The target is a DA1-like domain-containing protein from Oceanospirillales, possibly a single domain of it: MQYPDGVVICNRCSLNGVSSQERADSIAAEMRSALASVGLKLNSTQTPVKLCARDELNDASHHDFHENHPILGVTRTTITHQKGRVLARNFDCILIQINLPEEHFRTVMIHELTHAWFFYNYYENLPLNVEEGMCVLMEYIWLKNLDTKDAEFRRKQIELSTDPIYGDGFREAKESLKYMPLTSLLEFIKEKKKFPGRWSSFFYS

The starting design is a 79-residue minibinder: RYERISIIVDEVENEGGRRFLLIVKYDEDDPDAPVEVTLIDLDTGETTVKRYPRAGSDDDDAEAELLHAIRLLREEGLI

Computed backbone of the complex, before any changes:
């Protein structure tokens, strides 16, 4: 089947997709454990997940600078201000397209959970390419642990993406790991709001 | 995809000393979506909801959105 915005889910894939809340929550727990294994810990109650139809997901997302990258997941947060100060920071939910194949659902889930981790750890005002690039990097790291043909295909799609936010952001994030380990990279982008260059690791070690 | 909602809650006063509660809500990640402005008269409880264009600042600055909303409400005579 094909949606008006160009998203395609094959009929066979949708018959075997993630369609129950119980299965979505189980996969979320697995992907939180995967993030925790690389130091990105999230509480199970911090990241409520909701499965959405295509139309509902399009209403919750916007395509201005993402027209070449279909939106299958959204992390929604709310920050309340009063008298020039932040009064409250709330994590609202993660929205994910219903009926995605399980391996694809896992990659979307870890991407959105990475946004959640940034929110809960006060990574504020990241440039879009930095935040989304890091989220795609986490997808890629997860996919490298898998031996399936679907995982190989998705790794290649990530590598080949020409999207200036998700594709270029991923390549910069991956290149940054040549200069410093993930924990140092996370600290660097939090402070500098950009990816490091080759010489940046010398001063940030 | 990130969807970051900002809500501003402040009190405003018109030239006559009448006080209002002002709630300004907008999506930081969609500059084309309108700002939703709720104005509550603190004496009567009367509530007005308006939708305005974003302030158009290069920075996503809550203060800029608040001041923009106040200016528009005044131009319409609502405060």
């Amino acid at each position: 089947m094909q949606y008006p915005d160009g998203v395609v889910i094959c009929n066979r894939c949708s018959l075997n997709g993630v369609s129950s809340q119980e299965r979505a929550d189980s996969i979320a727990a697995e992907m939180r454990s995967a993030l925790a294994s690389v130091g990105l810990k999230l509480n199970s109650t911090q990241t409520p997940v909701k499965l959405c139809a295509r139309d509902e997901l399009n209403d919750a997302s916007h395509h201005d600078f993402h027209e070449n990258h279909p939106i299958l997941g959204v992390t929604r947060t709310t920050i309340t201000h009063q008298k020039g100060r932040v009064l409250a920071r709330n994590f609202d939910c993660i929205l994910i397209q219903i009926n995605l194949p399980e391996e694809h659902f896992r990659t979307v889930m870890i991407h959105e959970l990475t946004h959640a981790w940034f929110f809960y750890n006060y990574y504020e005002n990241l440039p879009l390419n930095v935040e989304e690039g890091m989220c795609v990097l986490m997808e890629y790291i997860w996919l490298k642990n898998l031996d399936t043909k679907d995982a190989e295909f998705r790794r290649k799609q990530i590598e080949l993406s020409t999207d200036p936010i998700y594709g270029d952001g991923f390549r910069e994030a991956k290149e940054s790991l040549k200069y410093m380990p993930l924990t140092s990279l996370l600290e660097f982008i939090k402070e500098k709001k950009k990816f490091p260059g080759r010489w940046s690791s010398f001063f940030y070690s | 995809r990130y969807e970051r909602i900002s809500i501003i809650v402040d009190e405003v006063e018109n030239e006559g000393g009448r006080r209002f509660l002002l709630i300004v809500k907008y999506d930081e990640d969609d500059p084309d979506a309108p700002v939703e402005v709720t104005l509550i008269d603190l004496d009567t409880g009367e509530t007005t909801v308006k939708r305005y264009p974003r302030a158009g600042s290069d920075d996503d600055d809550a203060e800029a959105e608040l001041l923009h909303a106040i200016r528009l409400l005044r131009e319409e005579g609502l405060i």

The site centers on a target strand running from Gly73 to Gln82. The binder's first strand lies alongside it, joined by backbone hydrogen bonds. Nearby are the target's helical residues Glu112, His115 and Glu131, and a loop carrying His62 and His63.

All structures and effects here come from computation and interface scoring, with no experiment behind them. Each candidate makes replacements in the binder and is compared with the baseline, the best design up to that point.

## Candidate 1

Arginine 4 to isoleucine with aspartate 27 to histidine is predicted to be harmless, with no gain. On the first strand, a faint contact with target Thr77 gives way to nonpolar packing against Ile79. On the second strand, position 27 loses its marginal contact with target His62. The baseline stays.

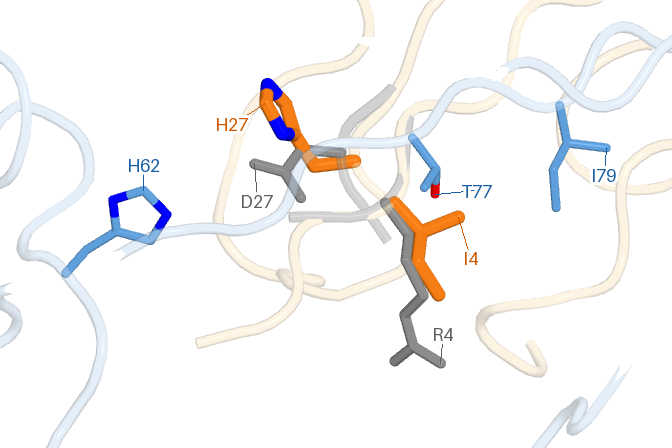
Arginine 4 to isoleucine and aspartate 27 to histidine near target His62, Thr77 and Ile79, with old side chains gray, new ones orange and target residues blue. Here and below, any dashes link polar atoms that lie close in one sampled model; the description keeps to bonds found in a majority of the models.

## Candidate 2

Aspartate 30 to asparagine with alanine 62 to proline scores above the baseline. In a binder loop, Asp30 hydrogen-bonds to target His62, and the neutral Asn30 bonds to that residue's backbone. Pro62, in the binder's helix, rests against target His81 as alanine does. The amide may suit the backbone better, or proline may stiffen the binder, but their effects cannot be separated. Both are carried forward.

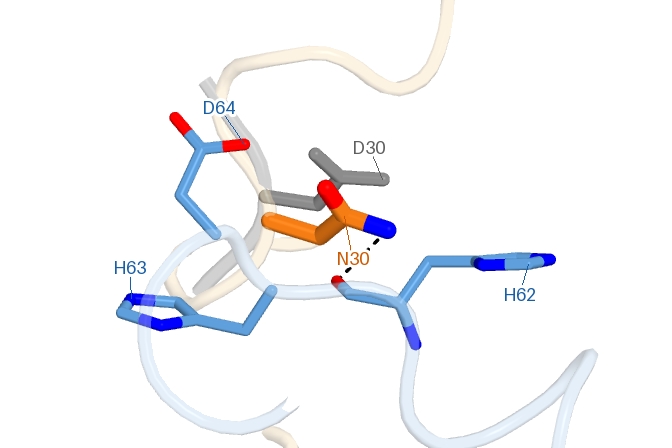
Aspartate 30 to asparagine beside target His62, His63 and Asp64.

## Candidate 3

Isoleucine 5 to tyrosine with isoleucine 7 to tyrosine is far inferior by the score. Both positions keep their strand hydrogen bonds and their contacts with target Thr78, and Tyr5 also reaches target Arg76. Binder Asn30 stops leaning on target His62. These small shifts hardly explain the drop, though two large rings on one face of the strand may be hard to accommodate. Neither is kept.

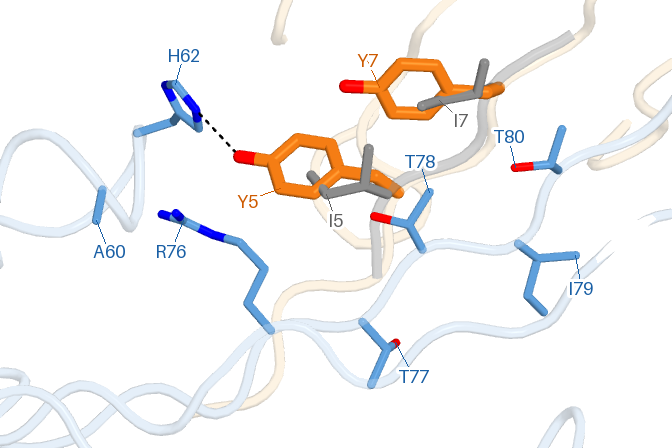
Isoleucine 5 to tyrosine and isoleucine 7 to tyrosine along target Arg76 to Thr80.

## Candidate 4

Tyrosine 2 to histidine with serine 6 to isoleucine is predicted to be helpful. Tyr2 sits against target Thr75, Thr77, His115 and Glu131. The smaller His2 still meets the first three and hydrogen-bonds to Thr77 and Glu131, although a backbone bond to Glu132 disappears. Position 6 only grazes target Ile79 and His81, before and after. A better polar fit at position 2 is a plausible cause, but isoleucine may also help by favoring a strand. The pair becomes the baseline.

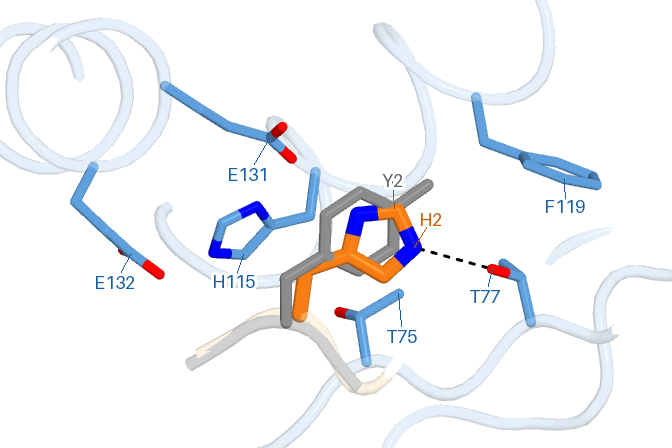
Tyrosine 2 to histidine among target Thr75, Thr77, His115 and Glu131.

## Candidate 5

Isoleucine 8 to valine with aspartate 27 to glutamate is superior by the score. Val8 settles against target His81, which Ile8 only brushes in the baseline. Position 27 trades contact with target His62 for a light touch on His63, and binder Arg1 gains packing and a hydrogen bond with that same His63. The gain could come from either region, and both replacements are kept.

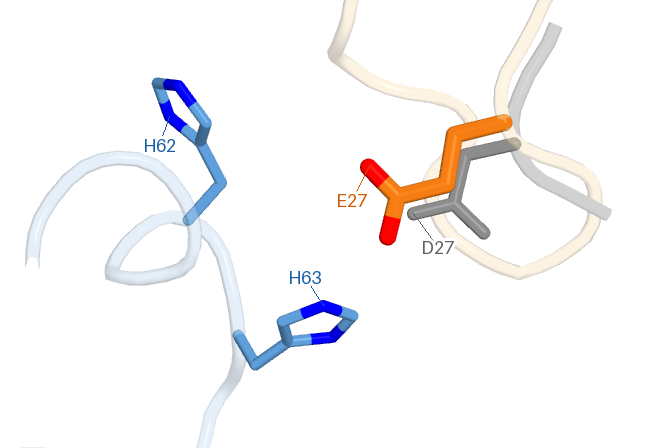
Aspartate 27 to glutamate near target His62 and His63.

## Candidate 6

Arginine 1 to glutamine with glutamate 3 to glutamine scores level with the baseline. Gln1 gives up target His63 and meets Ser61. Gln3 exchanges the salt bridge with target Arg76 for a hydrogen bond, and adds another to the backbone of Ala60. Strand pairing survives, so neither charge appears essential when polar substitutes are present. The baseline is unchanged.

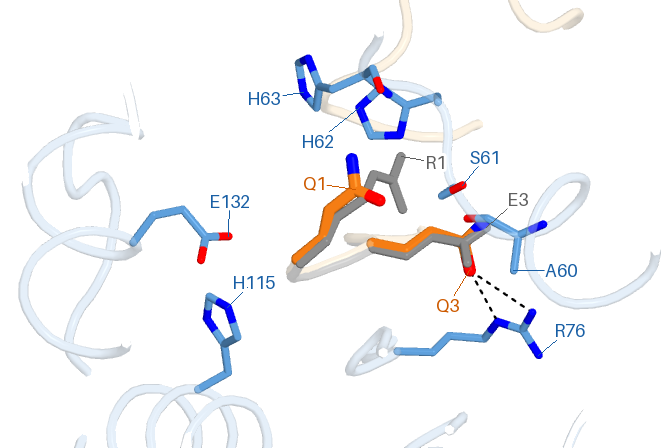
Arginine 1 to glutamine and glutamate 3 to glutamine near target Ala60, Ser61, His63 and Arg76.

## Candidate 7

Arginine 4 to aspartate with isoleucine 7 to leucine is predicted to be harmful. In the current baseline, Arg4 forms a salt bridge with target Glu131. Asp4 instead hydrogen-bonds to target Thr77 and brings a negative charge near that glutamate. Leu7 keeps isoleucine's contacts with target Thr78 and Thr80. Charge repulsion may be responsible, as may leucine's weaker preference for strands. Both are dropped.

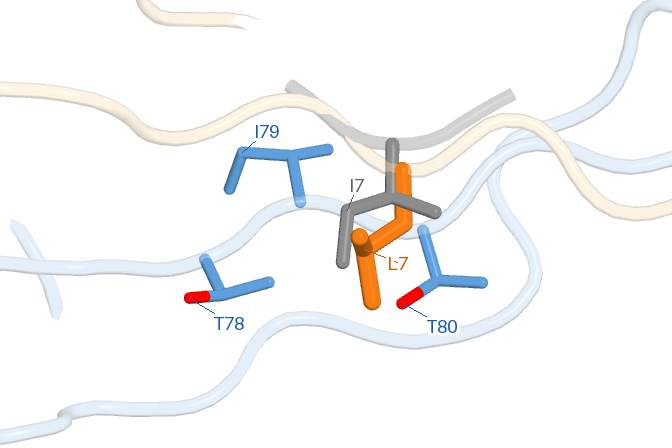
Isoleucine 7 to leucine beside target Thr78, Ile79 and Thr80.

## Candidate 8

Isoleucine 6 to phenylalanine with isoleucine 7 to valine scores below the baseline. Phe6 makes fuller contact with target His81 than Ile6 does, while Val7 retains the strand bonds and the packing against target Thr78 and Thr80. The contacts do not account for the loss, and the baseline stands.

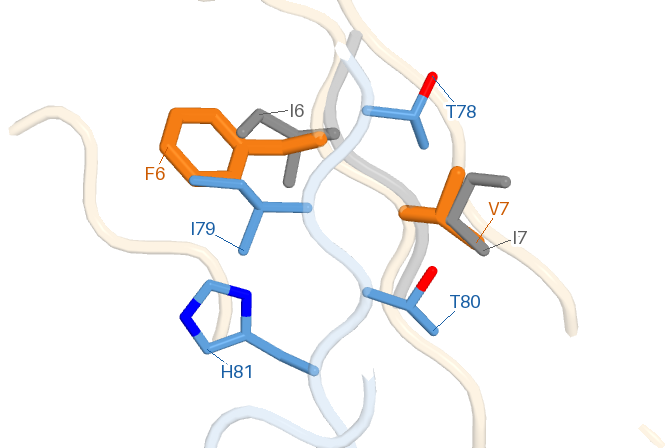
Isoleucine 6 to phenylalanine and isoleucine 7 to valine opposite target Thr78 to His81.

## Candidate 9

For isoleucine 5 to tyrosine with asparagine 30 to arginine, the score is essentially unchanged. Tyr5 again adds target Arg76 to its contact with Thr78, and position 30 shifts from target His63 to His62. Since tyrosine is tolerated at position 5 here, the drop in candidate 3 more likely reflects Tyr7 or the two rings together. Neither replacement is adopted.

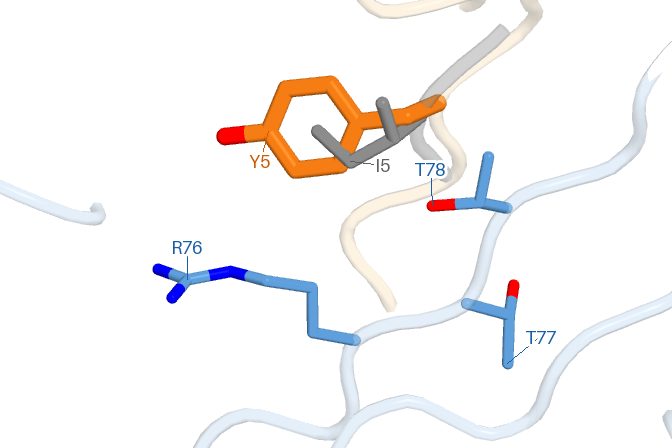
Isoleucine 5 to tyrosine beside target Arg76, Thr77 and Thr78.

## Candidate 10

Arginine 4 to lysine with isoleucine 7 to valine is predicted to be harmless. Lysine preserves the positive charge and the salt bridge to target Glu131, and valine preserves the contacts of position 7. This casts suspicion on Phe6 in candidate 8. With no gain, the baseline stays.

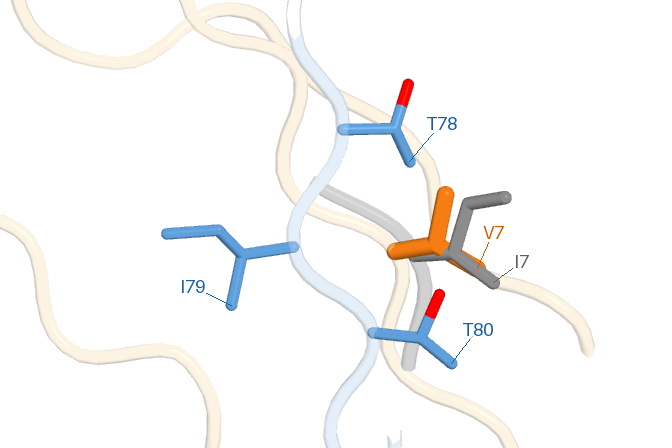
Isoleucine 7 to valine against target Thr78, Ile79 and Thr80.

## Candidate 11

Histidine 2 to asparagine with glutamate 63 to aspartate is neither superior nor inferior by the score. Asn2 loses target Thr75 and Thr77 but hydrogen-bonds to His115 and Glu131, so a compact polar group seems sufficient. Binder position 63, in the helix, remains at the fringe of target Gly84. Binder Arg4 loses its salt bridge without an evident net cost. The pair is not kept.

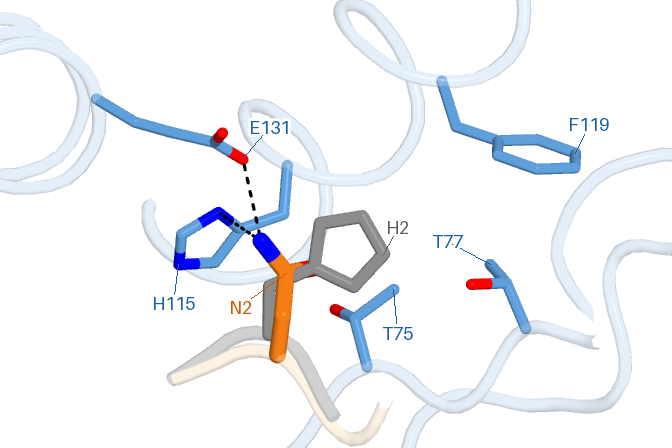
Histidine 2 to asparagine among target Thr75, Thr77, His115 and Glu131.

## Candidate 12

Isoleucine 7 to valine with leucine 78 to phenylalanine scores about the same as the baseline. Val7 again covers target Thr78 and Thr80, consistent with either beta-branched side chain serving here. Binder position 78 lies in a loop and has no lasting target contact with either residue. Nothing is carried forward.

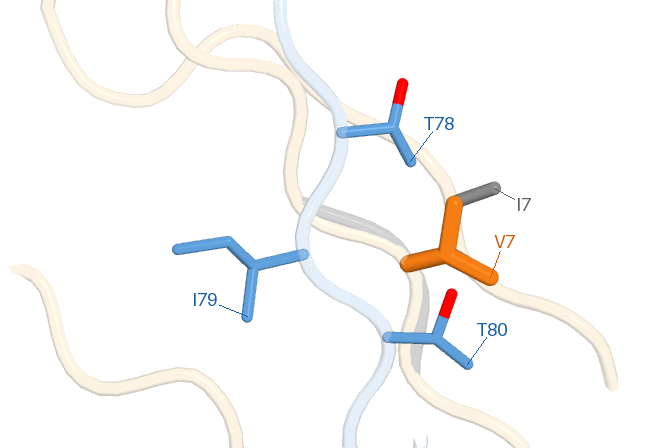
Isoleucine 7 to valine next to target Thr78 and Thr80.

## Candidate 13

Glutamate 3 to tryptophan with valine 9 to histidine scores far below the baseline. Trp3 spreads over target Ala60, Val74, Arg76 and Leu95 but forfeits the salt bridge. His9 keeps the backbone bond to target His81 and adds contact with Gln82. Covering Arg76 without a polar partner may be costly, although His9 could share the blame. Both are discarded.

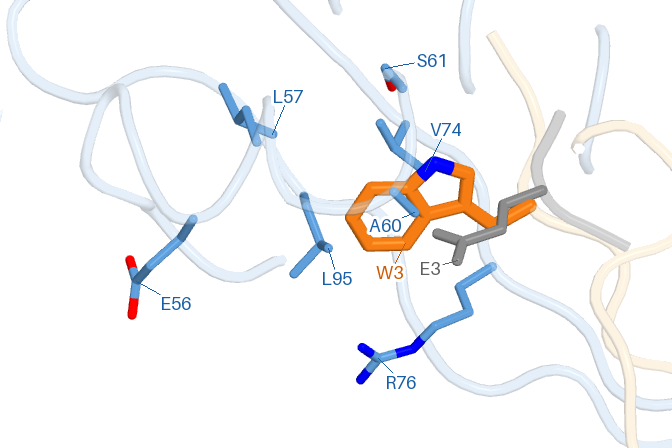
Glutamate 3 to tryptophan among target Ala60, Val74, Arg76 and Leu95.

## Candidate 14

Isoleucine 6 to valine with alanine 33 to leucine is predicted to make no real difference. Val6, like Ile6, only skims target Ile79 and His81. In a binder loop, Leu33 reaches target His62 where alanine has no stable contact, but this peripheral addition brings no net benefit. The baseline holds.

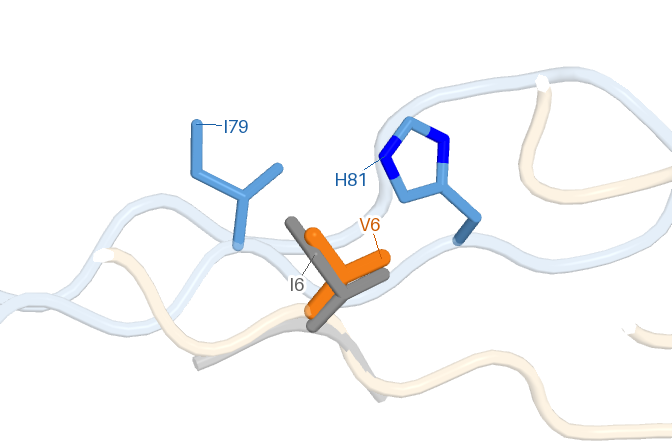
Isoleucine 6 to valine near target Ile79 and His81.

## Candidate 15

Histidine 2 to tyrosine with glutamate 3 to threonine is inferior by the score. Tyr2 touches target Thr75 and His115 but lacks histidine's hydrogen bonds to Thr77 and Glu131. The short Thr3 bonds to the backbone of target Ala60 and loses Arg76. Binder Arg4 also loses its salt bridge. The thinner polar network probably explains the decline, and neither replacement is kept.

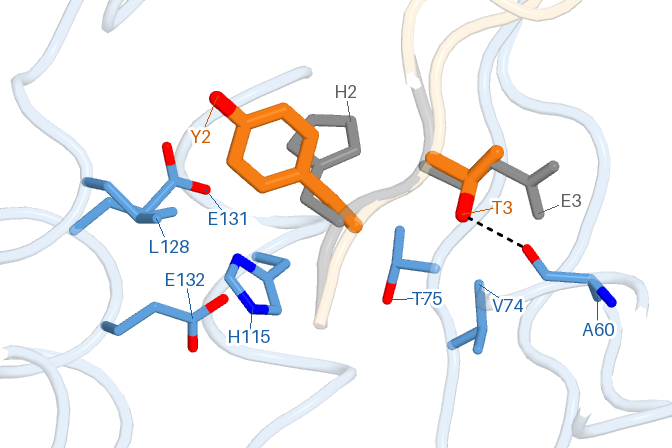
Histidine 2 to tyrosine and glutamate 3 to threonine near target Ala60, Thr75, His115 and Glu131.

## The final design

The best design overall is candidate 5, which scores far above the start and has a confidently predicted interface. It carries His2, Ile6, Val8, Glu27, Asn30 and Pro62.

Its sequence is: RHERIIIVVDEVENEGGRRFLLIVKYEEDNPDAPVEVTLIDLDTGETTVKRYPRAGSDDDDPEAELLHAIRLLREEGLI

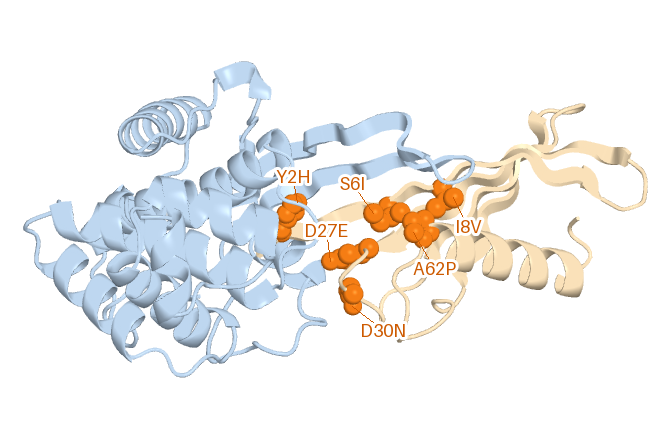
The whole final complex, with the target pale blue, the binder pale orange and side chains that differ from the start shown as orange spheres.

## What this target wants

The predictions favor a binder strand whose positions 1, 3, 5, 7 and 9 pair through the backbone with the target from Gly73 to His81. Position 2 suits a compact hydrogen-bonding side chain, histidine or asparagine, facing target His115 and Glu131. Position 3 suits glutamate or glutamine, which can bond to target Arg76. Position 1 accepts arginine or glutamine. Arginine or lysine at position 4 can pair with target Glu131, though that bridge appears dispensable.

Further along, the predictions favor isoleucine or valine at positions 6 and 7, while position 5 accepts isoleucine or tyrosine. Val8 and Pro62 of the binder rest against target His81, and Glu27 and Asn30 lie by the target's histidine loop, each having arrived as half of a helpful pair.

The replacements to be wary of, all judged in pairs, are bulky rings at positions 2, 3, 6 and 7, threonine at 3, aspartate at 4, leucine at 7 and histidine at 9. Extra contact alone does not improve predicted binding here, and the favored designs combine a compact strand with polar partners for the target's charged residues.